# A minibinder against an OmpA-like domain

The target, from an OmpA-like domain-containing protein of unclassified Acidobacteriota: MNAERPLDDNFFDFDKSEIRADARGPLQKNVDWMRRWTSTQVTIEGHCDSRGSAEYNLGLGTRRATAVKDYMVSLGVPANRIIIISKGKEQPFCTVENEACWQQNRRGHFLITAK

The starting minibinder, 63 residues long: MTEEEMKKEFLEIIKNIKYQPDNYKELYKVQEIFLKMSKGEPVSEEDKEYFERFIEKNKKLLS

Backbone model:
């Protein structure tokens, strides 16, 4: 297993939890990786940009992580290998208030949580 | 603790909490309780106690 991050994050549009078309490639790569290393478990963190309340964004993050999990399950990953959590807007990747930064924060973020 | 205090403290903790393989099930459960409180849905006394224990366990992350 590589020391680098073998799993790609996917990204969302403002106030959306739908899987974008450009997420299909990264998510298929992640599925393929999990099928190669069959003992692994991953956690998907749902993240949001800074707009809206903390409470709203915790819910939106949950919906985003859930959508990613459901998509990967539809591609053949057993559900028990995927944990989801929301970080809402509370652990931003970028703190500047502009569209480029907000896009960086709207993501499903992957962690390897068992090997 | 009041529900408002619980929600405020949880949000402060989540700002600093990092990847930890042994706490994801706990985090998932406490987030579900948080969302119920935010929607005004009933929360059992067992779940409130669980939430408060989580807050106490992670007090070092409050700033």
């Amino acid at each position: 297993m590589n020391a680098e991050r073998p799993l790609d994050d996917n990204f969302f549009d403002f106030d959306k939890s739908e899987i974008r078309a450009d997420a299909r490639g990264p998510l298929q790569k992640n599925v393929d990786w999990m099928r190669r290393w069959t003992s692994t478990q991953v956690t998907i963190e749902g993240h949001c940009d800074s707009r809206g309340s903390a409470e709203y964004n915790l819910g939106l993050g949950t919906r985003r992580a859930t959508a990613v999990k459901d998509y990967m399950v539809s591609l053949g990953v057993p559900a028990n290998r995927i944990i989801i959590i929301s970080k809402g807007k509370e652990q931003p990747f970028c703190t500047v208030e502009n569209e480029a930064c907000w896009q960086q924060n709207r993501r499903g973020h992957f962690l390897i949580t068992a090997k | 603790m009041t529900e408002e205090e619980m929600k405020k403290e949880f949000l402060e903790i989540i700002k600093n909490i990092k990847y930890q393989p042994d706490n994801y099930k706990e985090l998932y459960k406490v987030q579900e309780i948080f969302l119920k409180m935010s929607k005004g849905e009933p929360v059992s006394e067992e779940d409130k106690e669980y939430f408060e224990r989580f807050i106490e366990k992670n007090k070092k992350l409050l700033s």

The site on the target combines a helical face, bearing A54, E55, L58 and T62, with a strand running from I82 to S86. Other target strands supply T43, L111 and T113, while K87 and E90 lie in a loop. The binder meets this surface with its first two helices and the loop between them.

All structures and binding outcomes here are computed, and none has been tested by experiment. Each design is made from the best one so far, called the parent, and is compared with it.

## The target's strands and the loop at E90

True or false: Y24H, in the binder's second helix, favors binding? False; predicted binding is about the same. In the parent, Y24 lies against target I83 and T113. Histidine offers a smaller, more polar ring, but this design cannot be placed with confidence, so contacts do not explain the tie. The parent stays.

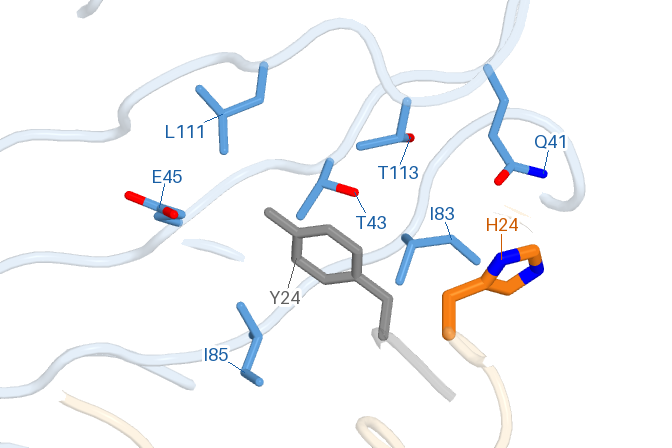
Y24H near target T43, I83 and T113, with the old side chain in gray, the new one in orange and the target's residues in blue. Dashes in these pictures mark polar contacts in a single prediction; some don't hold up in repeat predictions, and the text doesn't count them.

Does L11K, in the binder's first helix, weaken or strengthen the grip? It weakens the predicted grip. The parent's L11 rests on target A54 and E90, and the lysine design has no reliable pose. A positive charge might seem a natural partner for that glutamate, but the spot probably prefers leucine's nonpolar packing.

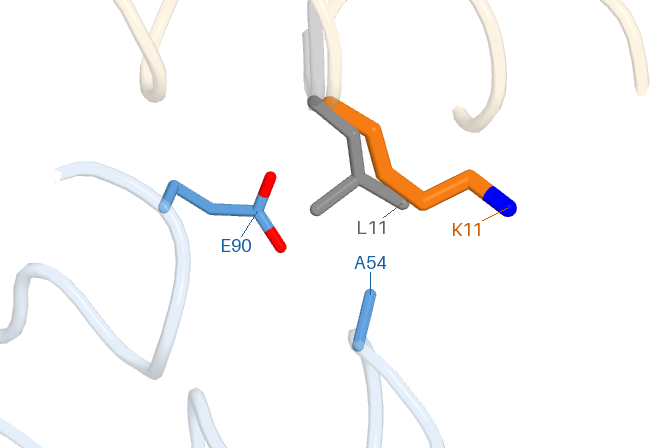
L11K, laid onto the parent's pose, beside target A54 and E90.

Would I14Y, Y19I and F34N together strengthen the binder's hold? No, they are predicted to weaken it. In the parent, first-helix I14 touches target E90 and makes a backbone hydrogen bond to Q91, loop residue Y19 covers target L111 and T113, and second-helix F34 meets target E55 and L58. With three patches changed at once and the new pose uncertain, no single edit can take the blame.

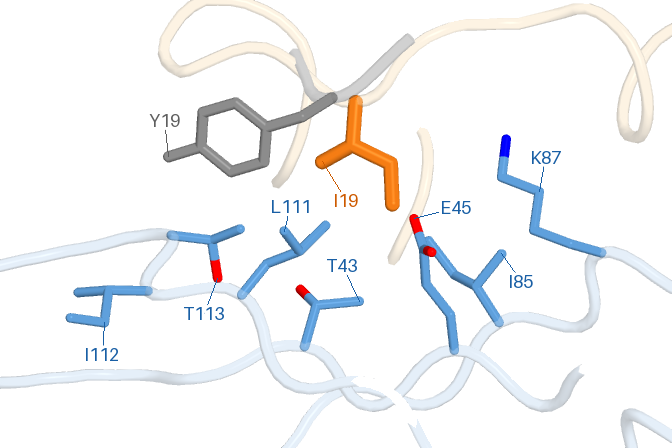
Y19I among target I85, K87, L111 and T113.

Would I17S, in the binder's loop, be a gain or a loss? Neither one, as modelled. The parent's I17 makes a backbone hydrogen bond to target Q91, whereas serine only brushes that residue, and binder Y19 also leaves target L111. These contacts apparently count for little in this parent, which is kept.

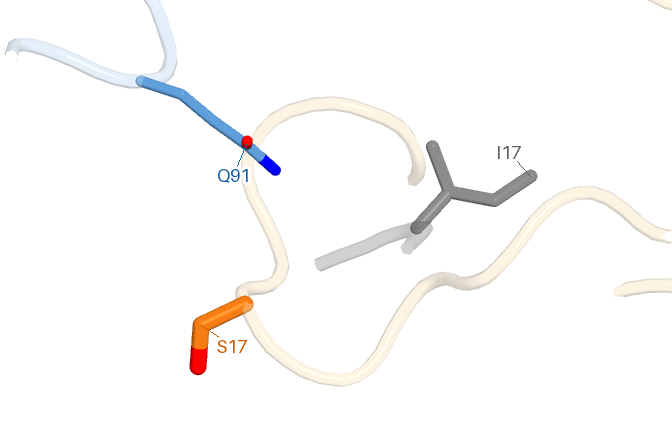
I17S beside target Q91, with the parent laid onto the new pose.

Suppose we swap in K25L, on the binder's second helix. Is that an upgrade? Yes, a predicted upgrade, and this design becomes the parent. Lysine has no steady partner in the starting design, while leucine settles on target I83, plausibly because two nonpolar side chains can shield each other from water.

Other contacts shift and may contribute. Binder L11 gains target E55, and binder Y19 trades target L111 for I85 and K87. Binder Y24 leaves target I83, and binder I14 loses its backbone bond to target Q91.

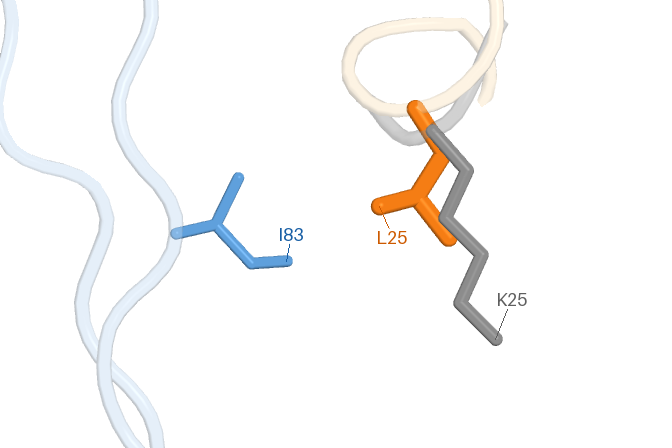
K25L next to target I83.

Can you say whether Y24S raises binding? It doesn't; it lowers predicted binding. In this parent, Y24 sits against target T43 and L111 and hydrogen-bonds to target E45. Serine makes only a hydrogen bond to target T43, which suggests that a small hydroxyl cannot replace the ring's broad surface. Binder I14 regains its bond to target Q91, while binder L11 loses target E55.

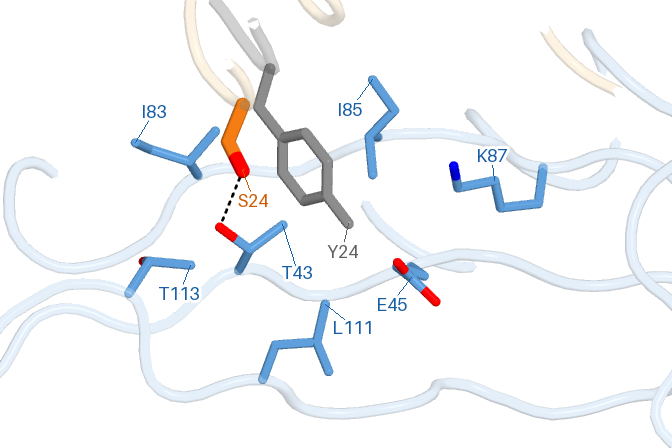
Y24S with target T43, E45 and L111.

True or false: I14V, in the binder's first helix, favors binding? False; it is expected to disfavor it. The parent's I14 spans target L58 and E90. Valine, one carbon shorter, keeps E90 and makes the backbone bond to target Q91, but no longer reaches L58. That lost nonpolar contact may outweigh the new packing of binder K7 on target E55 and binder Y24 on target I83.

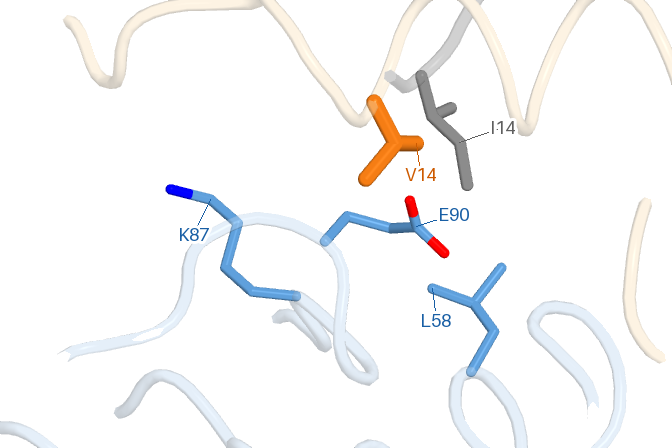
I14V with target L58, K87 and E90.

## Along the target's strand from I82 to S86

Does Y28D, in the binder's second helix, loosen or tighten the grip? It loosens the modelled grip. The parent's Y28 leans on target I84, and the aspartate design finds no dependable pose. A short, charged side chain is probably costly to strip of water beside this isoleucine-rich strand.

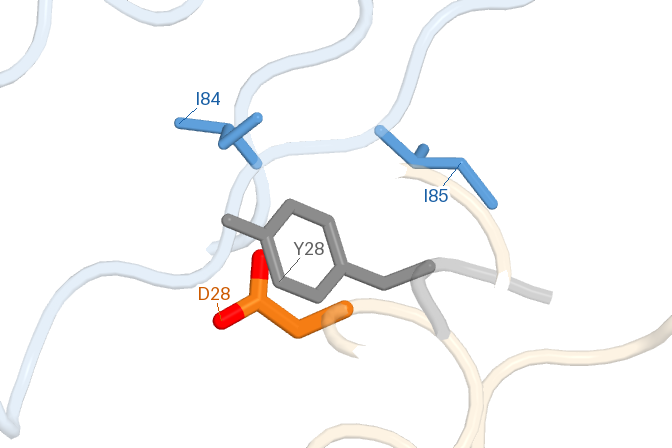
Y28D beside target I84 and I85.

Would P21E and D22E in the binder's loop, together with L25K, strengthen the hold? No, the predicted hold weakens. Binder E21 rests on target T113, which proline only grazes, and position 22 has no steady contact either way. The restored K25 still reaches target I83. Binder L11 and Y19 lose target E55 and K87 respectively, while binder I14 recovers its bond to target Q91. Giving up leucine may be the cost, or losing proline's stiffness, but this design cannot separate them.

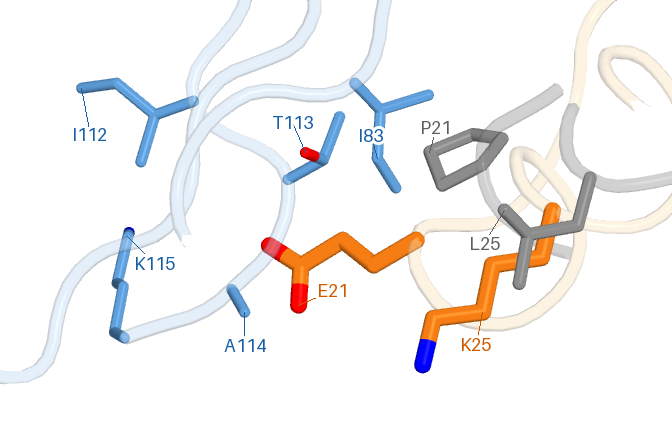
P21E and L25K with target I83 and T113.

Would Q31N, in the binder's second helix, be a gain or a loss? A loss in predicted binding. The parent's Q31 lies along target I85 and S86 and hydrogen-bonds to the backbone of S86. Asparagine carries the same amide on a shorter stalk, so it may fall short of that backbone, although its pose is too uncertain to tell.

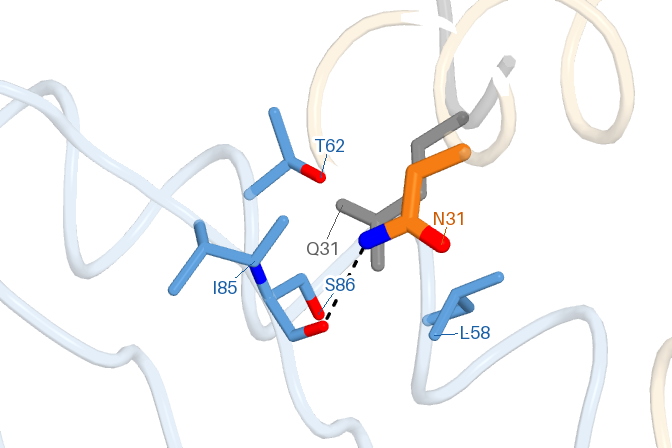
Q31N among target L58, T62, I85 and S86.

Suppose we put in Y24K. Is that an upgrade? No, a large predicted downgrade. The parent's tyrosine touches target T43 and L111 and bonds to E45, whereas the lysine design cannot be placed reliably. Histidine ties on the earlier parent, while serine and lysine both lose on this one, so a flat ring seems to be what binder position 24 needs.

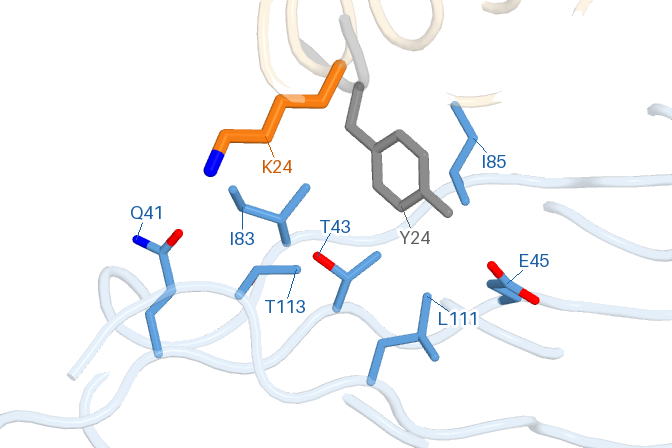
Y24K, laid onto the parent's pose, near target T43, E45 and L111.

## The target's helix at E55 and L58

Can you say whether F10W, in the binder's first helix, raises binding? It doesn't; computed binding falls. The parent's F10 sits against target L58. Tryptophan is also aromatic, but its double ring may be too bulky for that space. There is no trustworthy pose to confirm this.

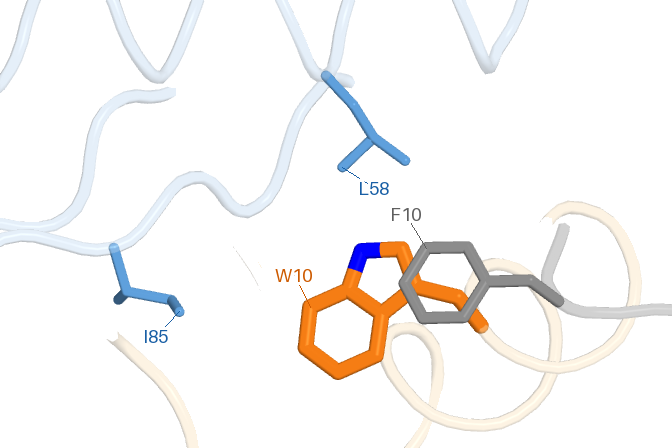
F10W with target L58 and I85.

True or false: K7L, a turn earlier on that binder helix, favors binding? False; the prediction is weaker binding. The parent's K7 forms a salt bridge with target E55, and the leucine design has no settled pose. An uncharged side chain cannot make that pairing, which is the likely cost.

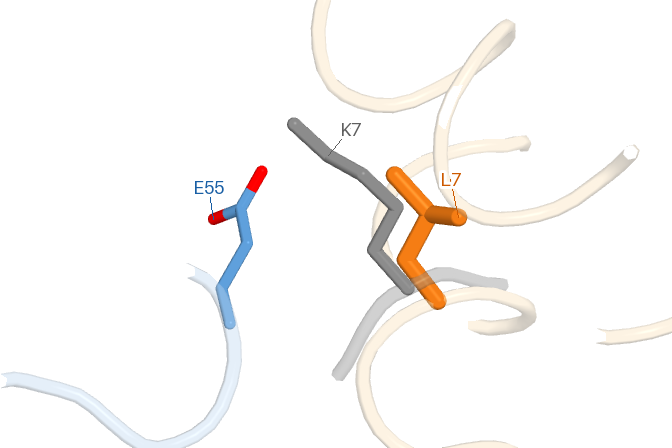
K7L opposite target E55.

## Target I83 and I84

Does Y28Q weaken or strengthen the grip? It greatly strengthens the predicted grip, and this design becomes the parent. Where tyrosine only leans on target I84, glutamine lies against both I83 and I84 and hydrogen-bonds to the I84 backbone. Binder Y24 also picks up target I83, while binder Y19 lets go of target I85 and K87.

Even a strand of nonpolar residues has polar backbone groups. A long, neutral amide seems well suited to reach them, in a way that the short, charged aspartate tried earlier probably cannot.

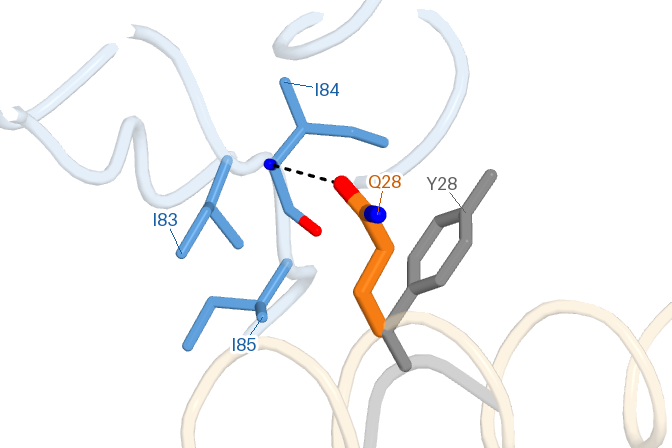
Y28Q alongside target I83, I84 and I85.

Would Q28M strengthen the hold? No, the modelled hold is far weaker. Methionine is about as long as glutamine but has no amide. It loses the bond to the backbone of target I84 and merely skims I83, I84 and I85, while binder Y24 slips off target I83. This supports the idea that hydrogen bonding matters more here than length alone.

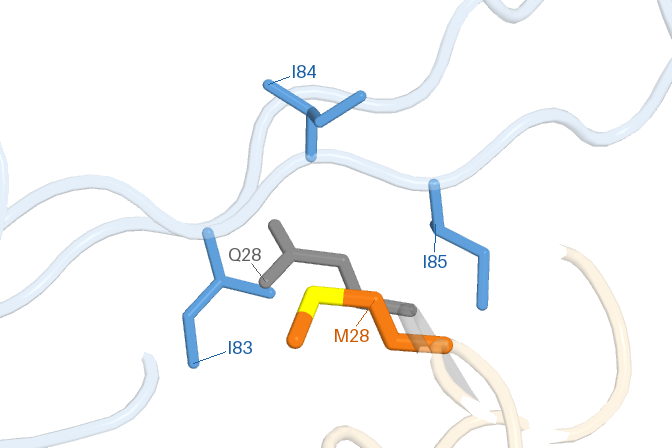
Q28M alongside target I83, I84 and I85.

Would L25V be a gain or a loss? A predicted loss. The parent's leucine rests on target I83, which valine hardly reaches. Binder Y24 also loses target I83 and I85, and binder K15 loses target E90, though binder Y19 regains target I85 and K87. Being nonpolar appears insufficient without leucine's reach, and valine is also less comfortable in a helix.

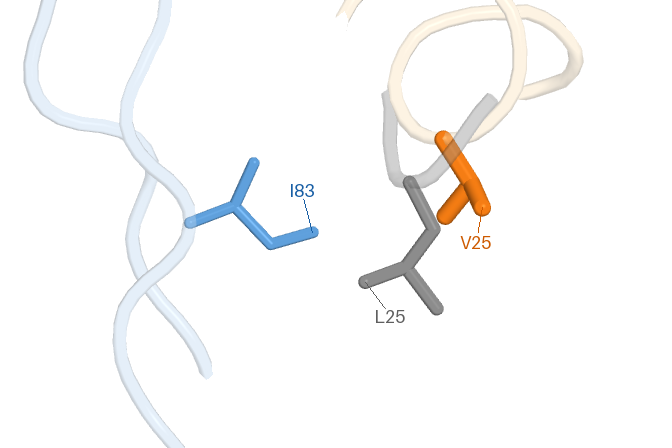
L25V next to target I83.

## Around target T62 and the edges of the interface

Suppose we swap in L35A, on the binder's second helix. Is that an upgrade? Yes, a computed upgrade, and this design becomes the parent. Leucine touches target T62, while alanine has no steady contact with the target. The contacts do not explain the gain, though a smaller side chain might ease crowding against the target's helix.

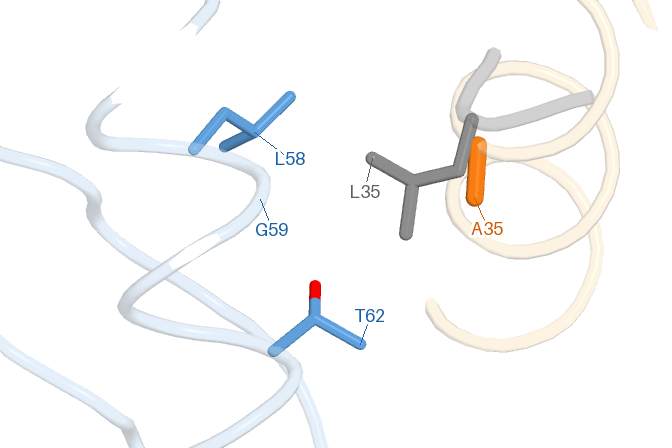
L35A facing target L58, G59 and T62.

Can you say whether I14S, Q31L and S38R together raise binding? They don't; they lower predicted binding sharply. In the parent, I14 engages target E90 and Q91, Q31 bonds to the backbone of target S86, and second-helix S38 bonds to target E55. The new design has no clear pose. Serine offers less packing surface, leucine lacks an amide and arginine is much bulkier than serine, so any of the three could contribute.

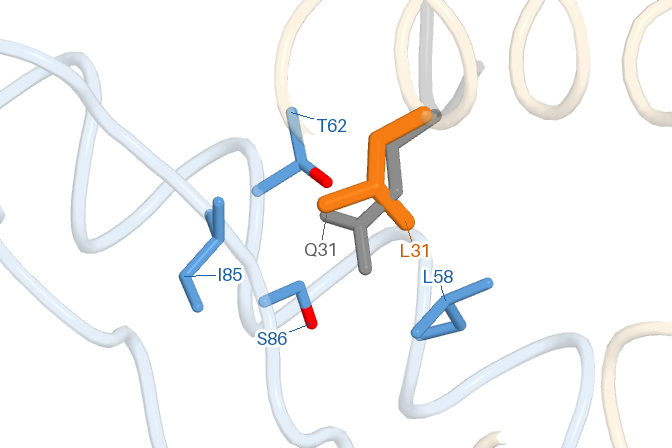
Q31L, laid onto the parent's pose, among target L58, T62, I85 and S86.

True or false: Q20P in the binder's loop, K39D in its second helix and I55L in its third together favor binding? True, as predicted, and all three are carried forward. None of these positions touches the target steadily, before or after. Binder Y19 gains target K87, binder I14 and K15 stop packing against target E90, and binder Y24 leaves target L111. The effect may be indirect, perhaps through a stiffer loop, but the contacts do not settle it and no single edit can be credited.

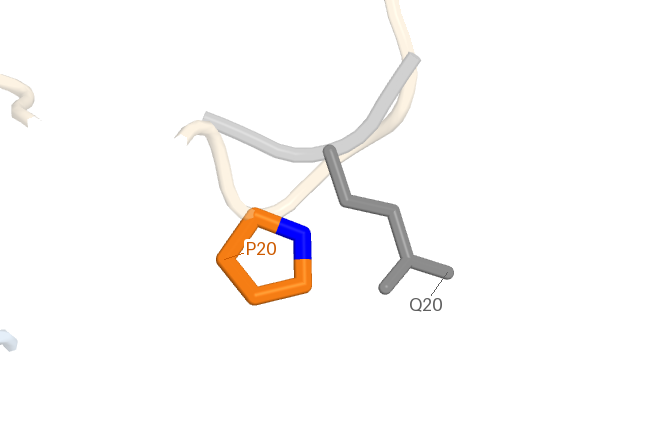
Q20P, with no target residue near enough to be drawn.

## The whole interface

The best design overall carries Q20P, K25L, Y28Q, L35A, K39D and I55L. It is predicted to bind far better than the starting design, and its interface is modelled with confidence.

Its sequence: MTEEEMKKEFLEIIKNIKYPPDNYLELQKVQEIFAKMSDGEPVSEEDKEYFERFLEKNKKLLS

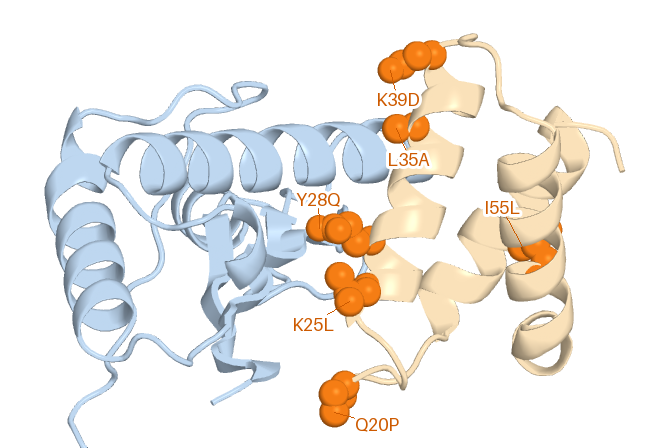
The whole final complex, with the target in pale blue, the binder in pale orange and the side chains that differ from the start as orange spheres.

So what does this target want from a binder? Along its strand, the predictions favor glutamines at binder positions 28 and 31, hydrogen-bonded to the backbone of target I84 and S86. Around them they favor nonpolar cover: a leucine at binder position 25 on target I83, and a ring at position 24, where tyrosine lies over target T43, I83, I85 and T113. Binder L27 and Y19 add contacts with target I85 and K87 respectively, though neither is tested alone.

On the target's helix, the predictions favor a positive charge at binder position 7 for target E55, phenylalanine at 10 for target L58, and leucine at 11 for target A54 and E55. Binder F34 and S38 complete that patch, with their separate worth unknown. Nearby on the binder, isoleucine does better than valine at 14, and alanine better than leucine at 35.

The predictions argue against shortening the binder's side chains at 25 or 31, replacing the amide at 28, giving up the ring at 24 or enlarging the one at 10. They also disfavor leucine at 7, lysine at 11 and aspartate at 28. Above all, they favor side chains long enough to bond with the strand's backbone, flanked by others that cover its isoleucines.